# Mutating a helical minibinder against a bacterial bleomycin resistance protein

The starting design was a 76-residue minibinder that laid two helices against a patch of strands and loops on its target, a bacterial bleomycin resistance protein. All structures and binding effects described here were inferred by computation, and none was observed in an experiment.

Target sequence: MERIGLGHAVPVLRVRDADAAARFYVDHLGFARDWEHRFAPELPLYLQVVRGDCTLHLSEHEGDGTPHAAVWIAVDDVHALHADLHARGVDATVDEDAPGGATLTVEDPDGNQLRFCRPA

Starting binder: SLEARRQRLLRRGMRDIRGFVAWLQYKGFNKKQIHEYAADVANQIAEKFRADGDELLERRFRRAFEELMEALARSR

This is the structural model for those sequences.
């Protein structure tokens, strides 16, 4: 009997300039630039960035993602993440009273929101 | 352990490849194009394993990639 299991989701975020977005994710959010693809030099870039178990795709392709997307990202210790990101120059604030628990929201240069929250 | 780490990295690398293949299928590429484009990403992943000094992981990943491409070639 085979179980139907869903795996790890990878959000695809629309960006205007994936190289510039990647610098934000690497320098300010501590991600690593992992792999990338471009069908030809003049065509849109598709890029994977990773930090721990969090994998995101940054896509310049029309039709990928939705402008100003929001993603929830599980983190065991929101305050520890806040301190880490503050050390990297991120001036975000933990919302202690968010309905789902303490939540740290960061906006990337293209208006996509990363919402870090401890899972229930 | 070193072997447990290899298994995690192998699973993650193959997850990346399967997701990229799915994206290529969504874009409408044929199986030959999918193989060619997925091989580019697979090489980037494999080279990171080699650069980290884990040649066994590199070989296992390249083998798993070729098995996936063979399975794709047989699919409808």
């Amino acid at each position: 009997m085979e179980r139907i299991g869903l795996g790890h989701a990878v959000p695809v975020l629309r960006v205007r300039d994936a190289d510039a977005a990647a610098r934000f994710y690497v320098d300010h959010l501590g991600f690593a630039r992992d792999w990338e693809h471009r069908f030809a030099p003049e065509l849109p870039l598709y890029l994977q960035v990773v930090r721990g178990d969090c994998t995101l795709h940054l896509s310049e392709h029309e039709g990928d993602g939705t402008p100003h997307a929001a993603v929830w990202i599980a983190v065991d210790d929101v305050h520890a993440l806040h301190a880490d990101l503050h050390a990297r120059g991120v001036d975000a604030t933990v919302d202690e009273d968010a309905p789902g628990g303490a939540t740290l929201t960061v906006e990337d240069p293209d208006g996509n929101q990363l919402r870090f929250c401890r899972p229930a | 352990s070193l072997e447990a780490r290899r298994q995690r990295l192998l699973r993650r690398g193959m997850r990346d490849i399967r997701g990229f293949v799915a994206w290529l299928q969504y874009k409408g590429f044929n199986k030959k194009q999918i193989h060619e484009y997925a091989a580019d990403v697979a090489n980037q992943i494999a080279e990171k394993f080699r650069a980290d000094g884990d040649e066994l992981l590199e070989r296992r990943f390249r083998r798993a990639f070729e098995e996936l491409m063979e399975a794709l070639a047989r699919s409808r």

From helix 1, the binder's F20 rested on the target's W35 and H37, W23 lay against F39, Y46 and H61, and L24 touched F39. Polar contacts flanked this group: binder R12 hydrogen-bonded to the backbone of target G52, D16 to W35 and Q48, and K27 formed a salt bridge with D64.

From the connecting loop, binder F29 also reached target F39. Helix 2 placed Y37 against the target's H37 and F39, gathered V41, Q44 and I45 around its W35, and paired K48 with its D34.

Each step made one binder mutation in the incumbent, meaning the best design up to that point, and was judged against it.

## Step 1: Q44R

In the run's predictions, Q44R appeared to compromise binding severely. Binder Q44, in helix 2, had leaned on target W35 while hydrogen-bonding to the backbone of E36. With arginine, the complex could not be modelled reliably, so there were no new contacts to inspect. The longer, charged side chain may have been unable to reproduce that close fit. The starting design remained the incumbent.

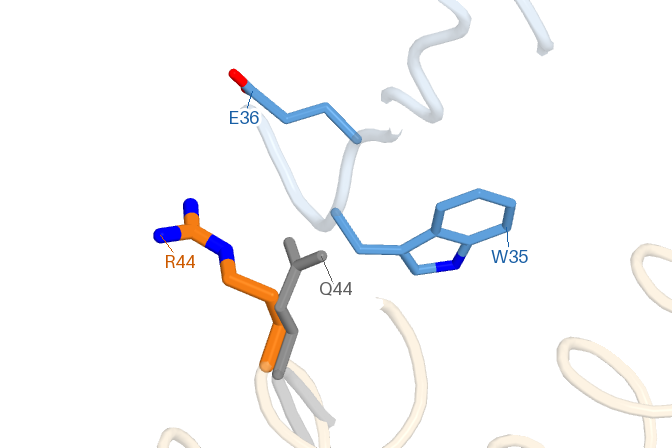
Binder Q44R beside target W35 and E36, with the old side chain in gray, the new one in orange and target residues in blue. Dashes in these pictures mark polar contacts in a single prediction; the text follows the consensus of the predictions, so the two can differ.

## Step 2: V41I

Consider V41I, also in helix 2: predicted affinity was neither clearly raised nor lowered. Valine had touched target W35, and isoleucine, one carbon larger, reached H37 as well. Meanwhile binder F20 lost contact with W35, and W23 with Y46 and H61. The gain and the losses may have cancelled, and valine was kept.

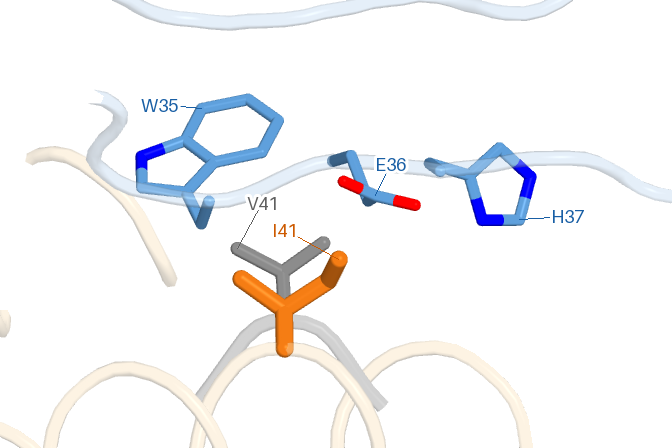
Binder V41I with target W35, E36 and H37.

## Step 3: R12K

The expected effect of R12K on affinity was beneficial. Arginine at this helix 1 position had hydrogen-bonded to the backbone of target G52, whereas lysine formed a salt bridge with target D34. That aspartate also lay close to the binder's own D16, so a positive charge here plausibly eased the repulsion between the two acids. K12 was carried forward.

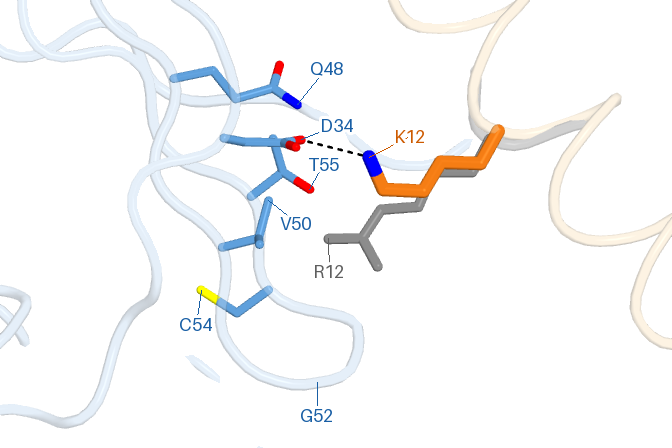
Binder R12K with target D34, Q48, V50, G52, C54 and T55.

## Step 4: V41M

As modelled, V41M appeared to weaken binding. Methionine contacted target W35 just as valine had, but binder D16 and F20 no longer rested on that ring, and W23 lost target Y46. A long, flexible side chain may have disturbed its neighbours in a space that suited a compact, branched one. The mutation was dropped.

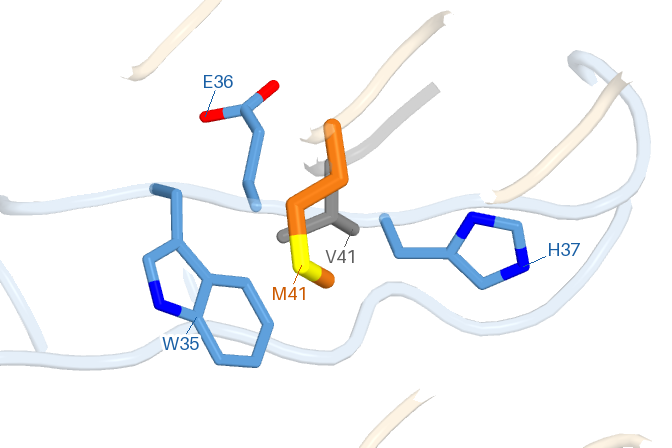
Binder V41M with target W35, E36 and H37.

## Step 5: Y26S

With Y26S, predicted affinity rose relative to the incumbent. The tyrosine, in helix 1, had only grazed target G63, and serine made no persistent contact with the target. The contacts did not explain the gain, though a bulky ring doing so little may have been a mild obstruction. S26 joined K12 in the incumbent.

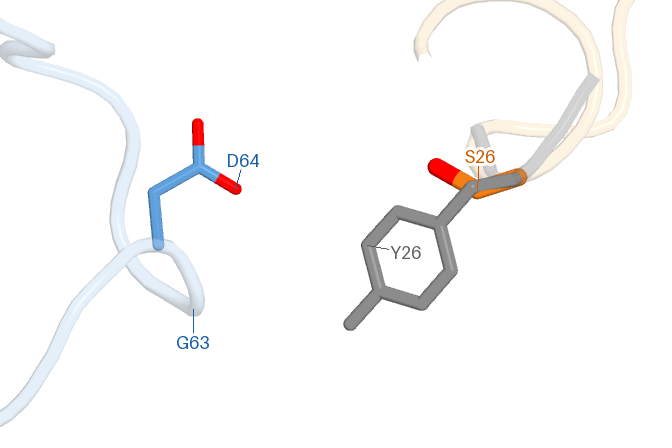
Binder Y26S near target G63 and D64.

## Step 6: Y37W

For Y37W, the computed effect on affinity was detrimental. Both rings sat against target H37 and F39 from helix 2. With tryptophan, binder W23 gained contact with H37, but F20 lost target Y46, and a hydrogen bond from binder D40 to H37 disappeared. The larger ring seemingly rearranged its surroundings without finding a new partner, and tyrosine stayed.

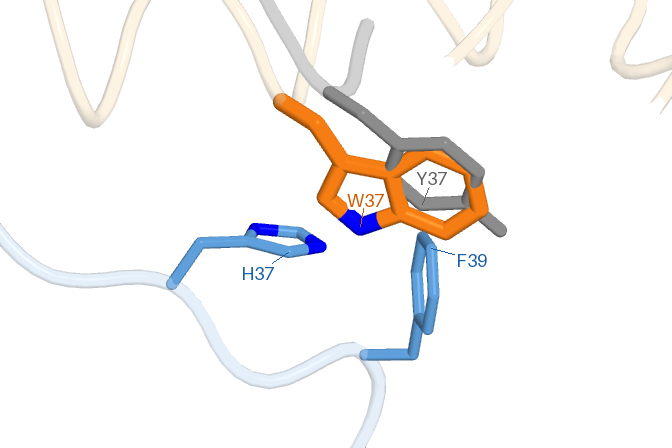
Binder Y37W with target H37 and F39.

## Step 7: I45V

Per the calculations, I45V appeared to compromise binding. Isoleucine in helix 2 had sat firmly on target W35, while valine, a carbon shorter, only brushed it. The loss most likely came from poorer hydrophobic coverage of the tryptophan. I45 was retained.

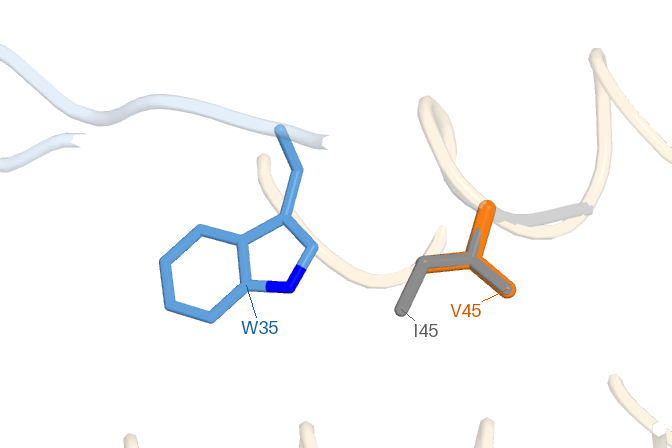
Binder I45V with target W35.

## Step 8: K27E

Next came K27E, which sharply lowered predicted affinity. The helix 1 lysine had formed a salt bridge with target D64, and glutamate held no lasting contact, presumably repelled by that acidic loop. Binder K48 gained a hydrogen bond to the backbone of target R33, but D16 came off target W35, and both F20 and W23 lost Y46. The incumbent was unchanged.

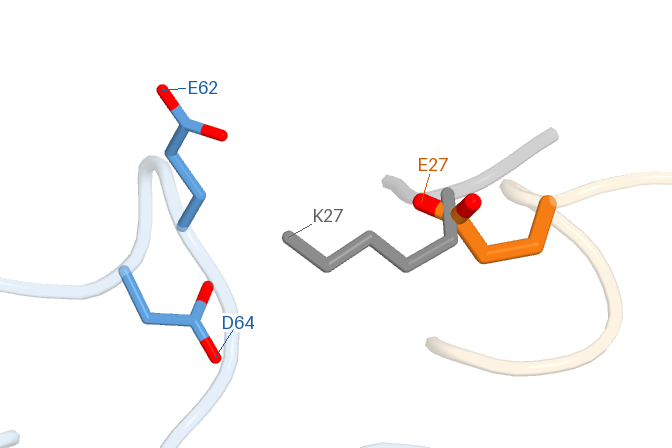
Binder K27E with target E62 and D64.

## Step 9: D16K

The expected effect of D16K was strongly detrimental. Binder D16, in helix 1, had sat near the like-charged target D34, yet it also touched W35 and hydrogen-bonded to W35 and Q48. The lysine variant gave no trustworthy binding arrangement. Lysine cannot accept hydrogen bonds as a carboxylate does, and it would have added positive charge near binder K12. Either could have outweighed the relief of repulsion, and D16 stayed.

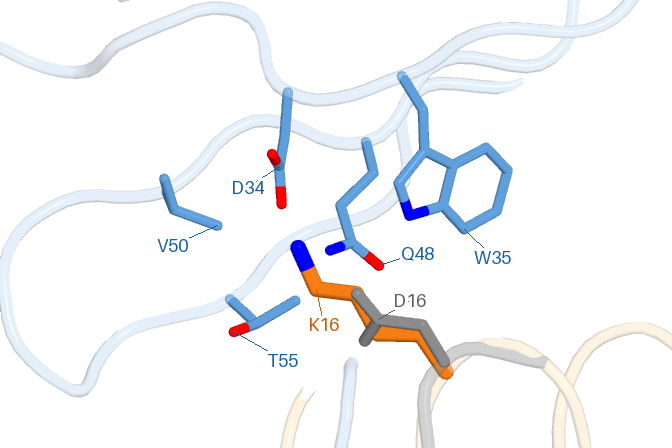
Binder D16K, laid onto the earlier design's pose, with target D34, W35, Q48, V50 and T55.

## Step 10: F29A

In the model, F29A appeared to boost binding. The loop phenylalanine had rested on target F39, and alanine made no regular contact. However, binder K27 now lay against F39 and H61, and W23 reached target H37. In exchange, binder F20 lost Y46, D40 lost its hydrogen bond to H37, and K48 lost its salt bridge with D34.

Removing the ring may have let the end of helix 1 settle more closely on the target. A29 was carried forward with K12 and S26.

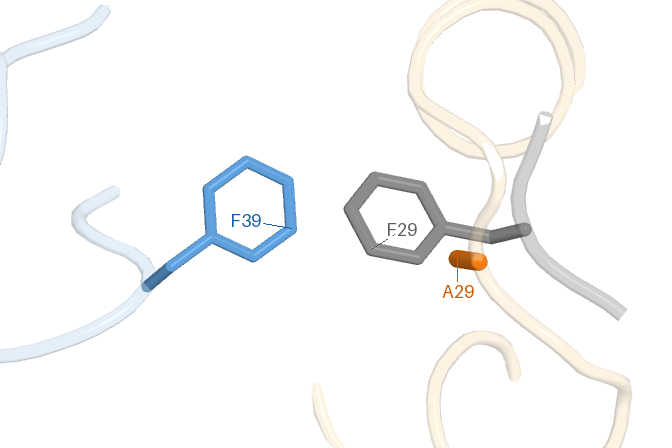
Binder F29A with target F39.

## Step 11: Q44L

Take Q44L: against the new incumbent, computed affinity fell steeply. Leucine could not make glutamine's hydrogen bond to the backbone of target E36, and it made only glancing contact with W35. Binder K48 recovered its salt bridge with D34, evidently without compensating. Together with the arginine result, this suggested that both the shape and the neutral amide of glutamine mattered. Q44 was kept.

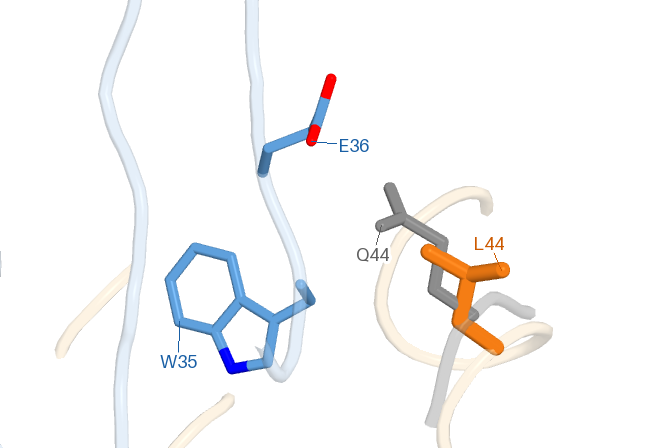
Binder Q44L with target W35 and E36.

## Step 12: D16K in the F29A background

The predicted effect of D16K was again strongly detrimental. In this incumbent, the aspartate was still near target D34 and hydrogen-bonded to Q48, but no longer engaged W35. Once more the lysine variant could not be placed with confidence. The bond to Q48, common to both backgrounds, may therefore have been the important one. Aspartate remained.

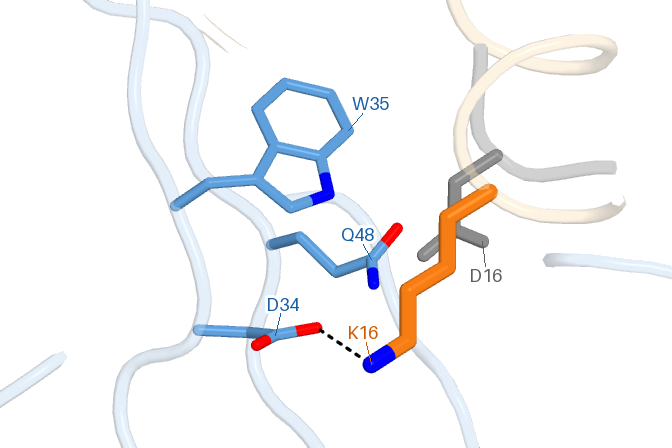
Binder D16K with target D34, W35 and Q48.

## Step 13: K27T

Per the run, K27T appeared to compromise predicted binding badly. By now the lysine lay along target F39 and H61 as well as pairing with D64. Threonine kept only the F39 contact, and binder Y37 lost a hydrogen bond to the backbone of F39. Since a neutral replacement was costly too, the position seemed to need lysine's reach and positive charge. K27 stayed.

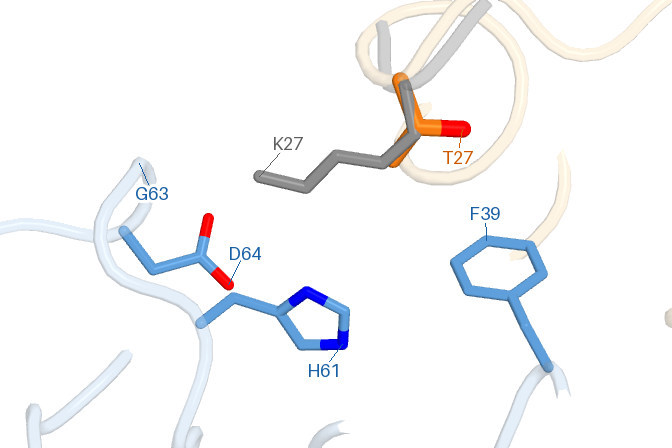
Binder K27T with target F39, H61, G63 and D64.

## Step 14: V41M in the F29A background

Consider V41M on this later incumbent: modelled affinity was greatly lowered. Methionine again touched target W35 as valine had, and the only other change was a restored salt bridge between binder K48 and target D34. These contacts did not account for the drop, although its direction matched the earlier attempt. Valine was retained.

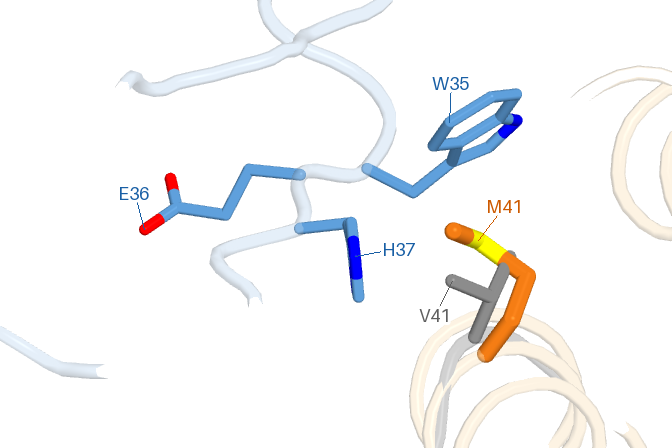
Binder V41M with target W35, E36 and H37.

## Step 15: H35R

Essentially no effect on affinity was expected from H35R. Neither histidine nor arginine at this helix 2 position made sustained contact with the target, which fitted a neutral result. The salt bridge from binder K12 to target D34 did disappear without a clear penalty, a reason not to lean too hard on that bridge as the explanation for step 3. The mutation was not adopted.

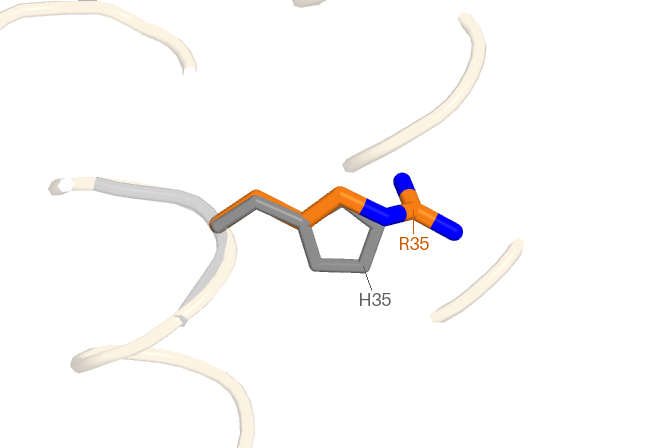
Binder H35R, with no target residue close enough to be drawn.

## Step 16: Y37V

By the calculations, Y37V appeared to weaken binding greatly. Valine still touched target H37 and F39 but lacked tyrosine's hydrogen bond to the F39 backbone, and binder K27 lost its contact with F39. With tryptophan also disfavored, tyrosine's particular combination of ring size and hydroxyl probably suited this site. Y37 was kept.

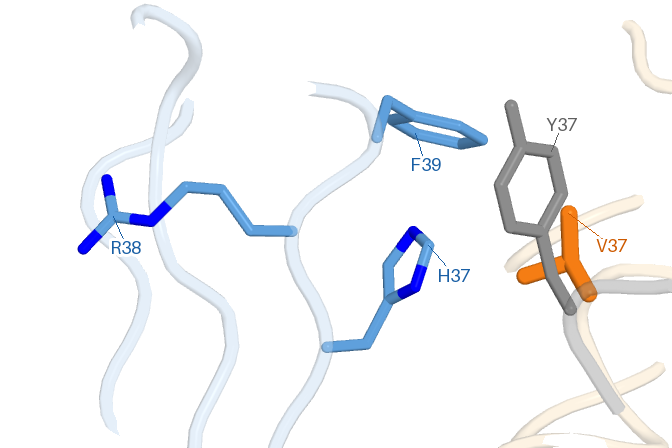
Binder Y37V with target H37, R38 and F39.

## The resulting design

The best design overall combined R12K, Y26S and F29A. It was predicted to bind far better than the starting design, and its interface was modelled with confidence.

Final binder: SLEARRQRLLRKGMRDIRGFVAWLQSKGANKKQIHEYAADVANQIAEKFRADGDELLERRFRRAFEELMEALARSR

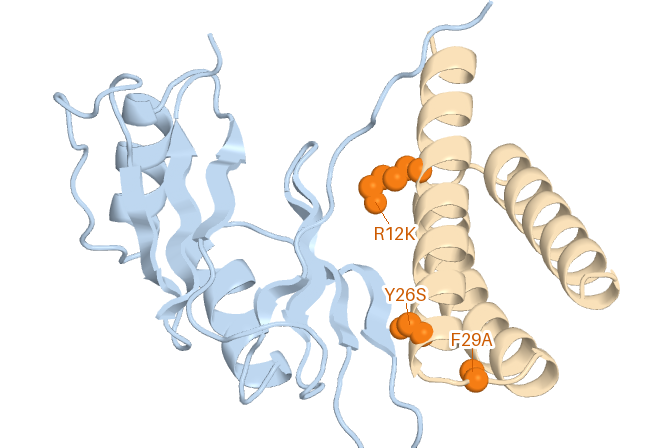
The final complex, with the target in pale blue, the binder in pale orange and the side chains that differ from the start as orange spheres.

## What this target wants from a binder

The predictions favored close coverage of the target's aromatic patch at W35, H37, F39, Y46 and H61. On the binder, that meant a compact branched residue at 41, isoleucine at 45 and tyrosine at 37. Binder F20, W23 and L24 also carried this surface, with W23 hydrogen-bonding to target D64, but they were never mutated, so their preferences remained untested.

Among the binder's polar positions, the models favored glutamine at 44 for the target's E36 backbone, aspartate at 16 for Q48, lysine at 27 for D64, and lysine over arginine at 12, near D34. Small side chains were preferred to the original rings at binder positions 26 and 29.

The changes to avoid, on these predictions, were methionine at 41, valine at 45, tryptophan or valine at 37, arginine or leucine at 44, and glutamate or threonine at 27. Lysine at 16 was also strongly disfavored, even with an acidic target residue next door.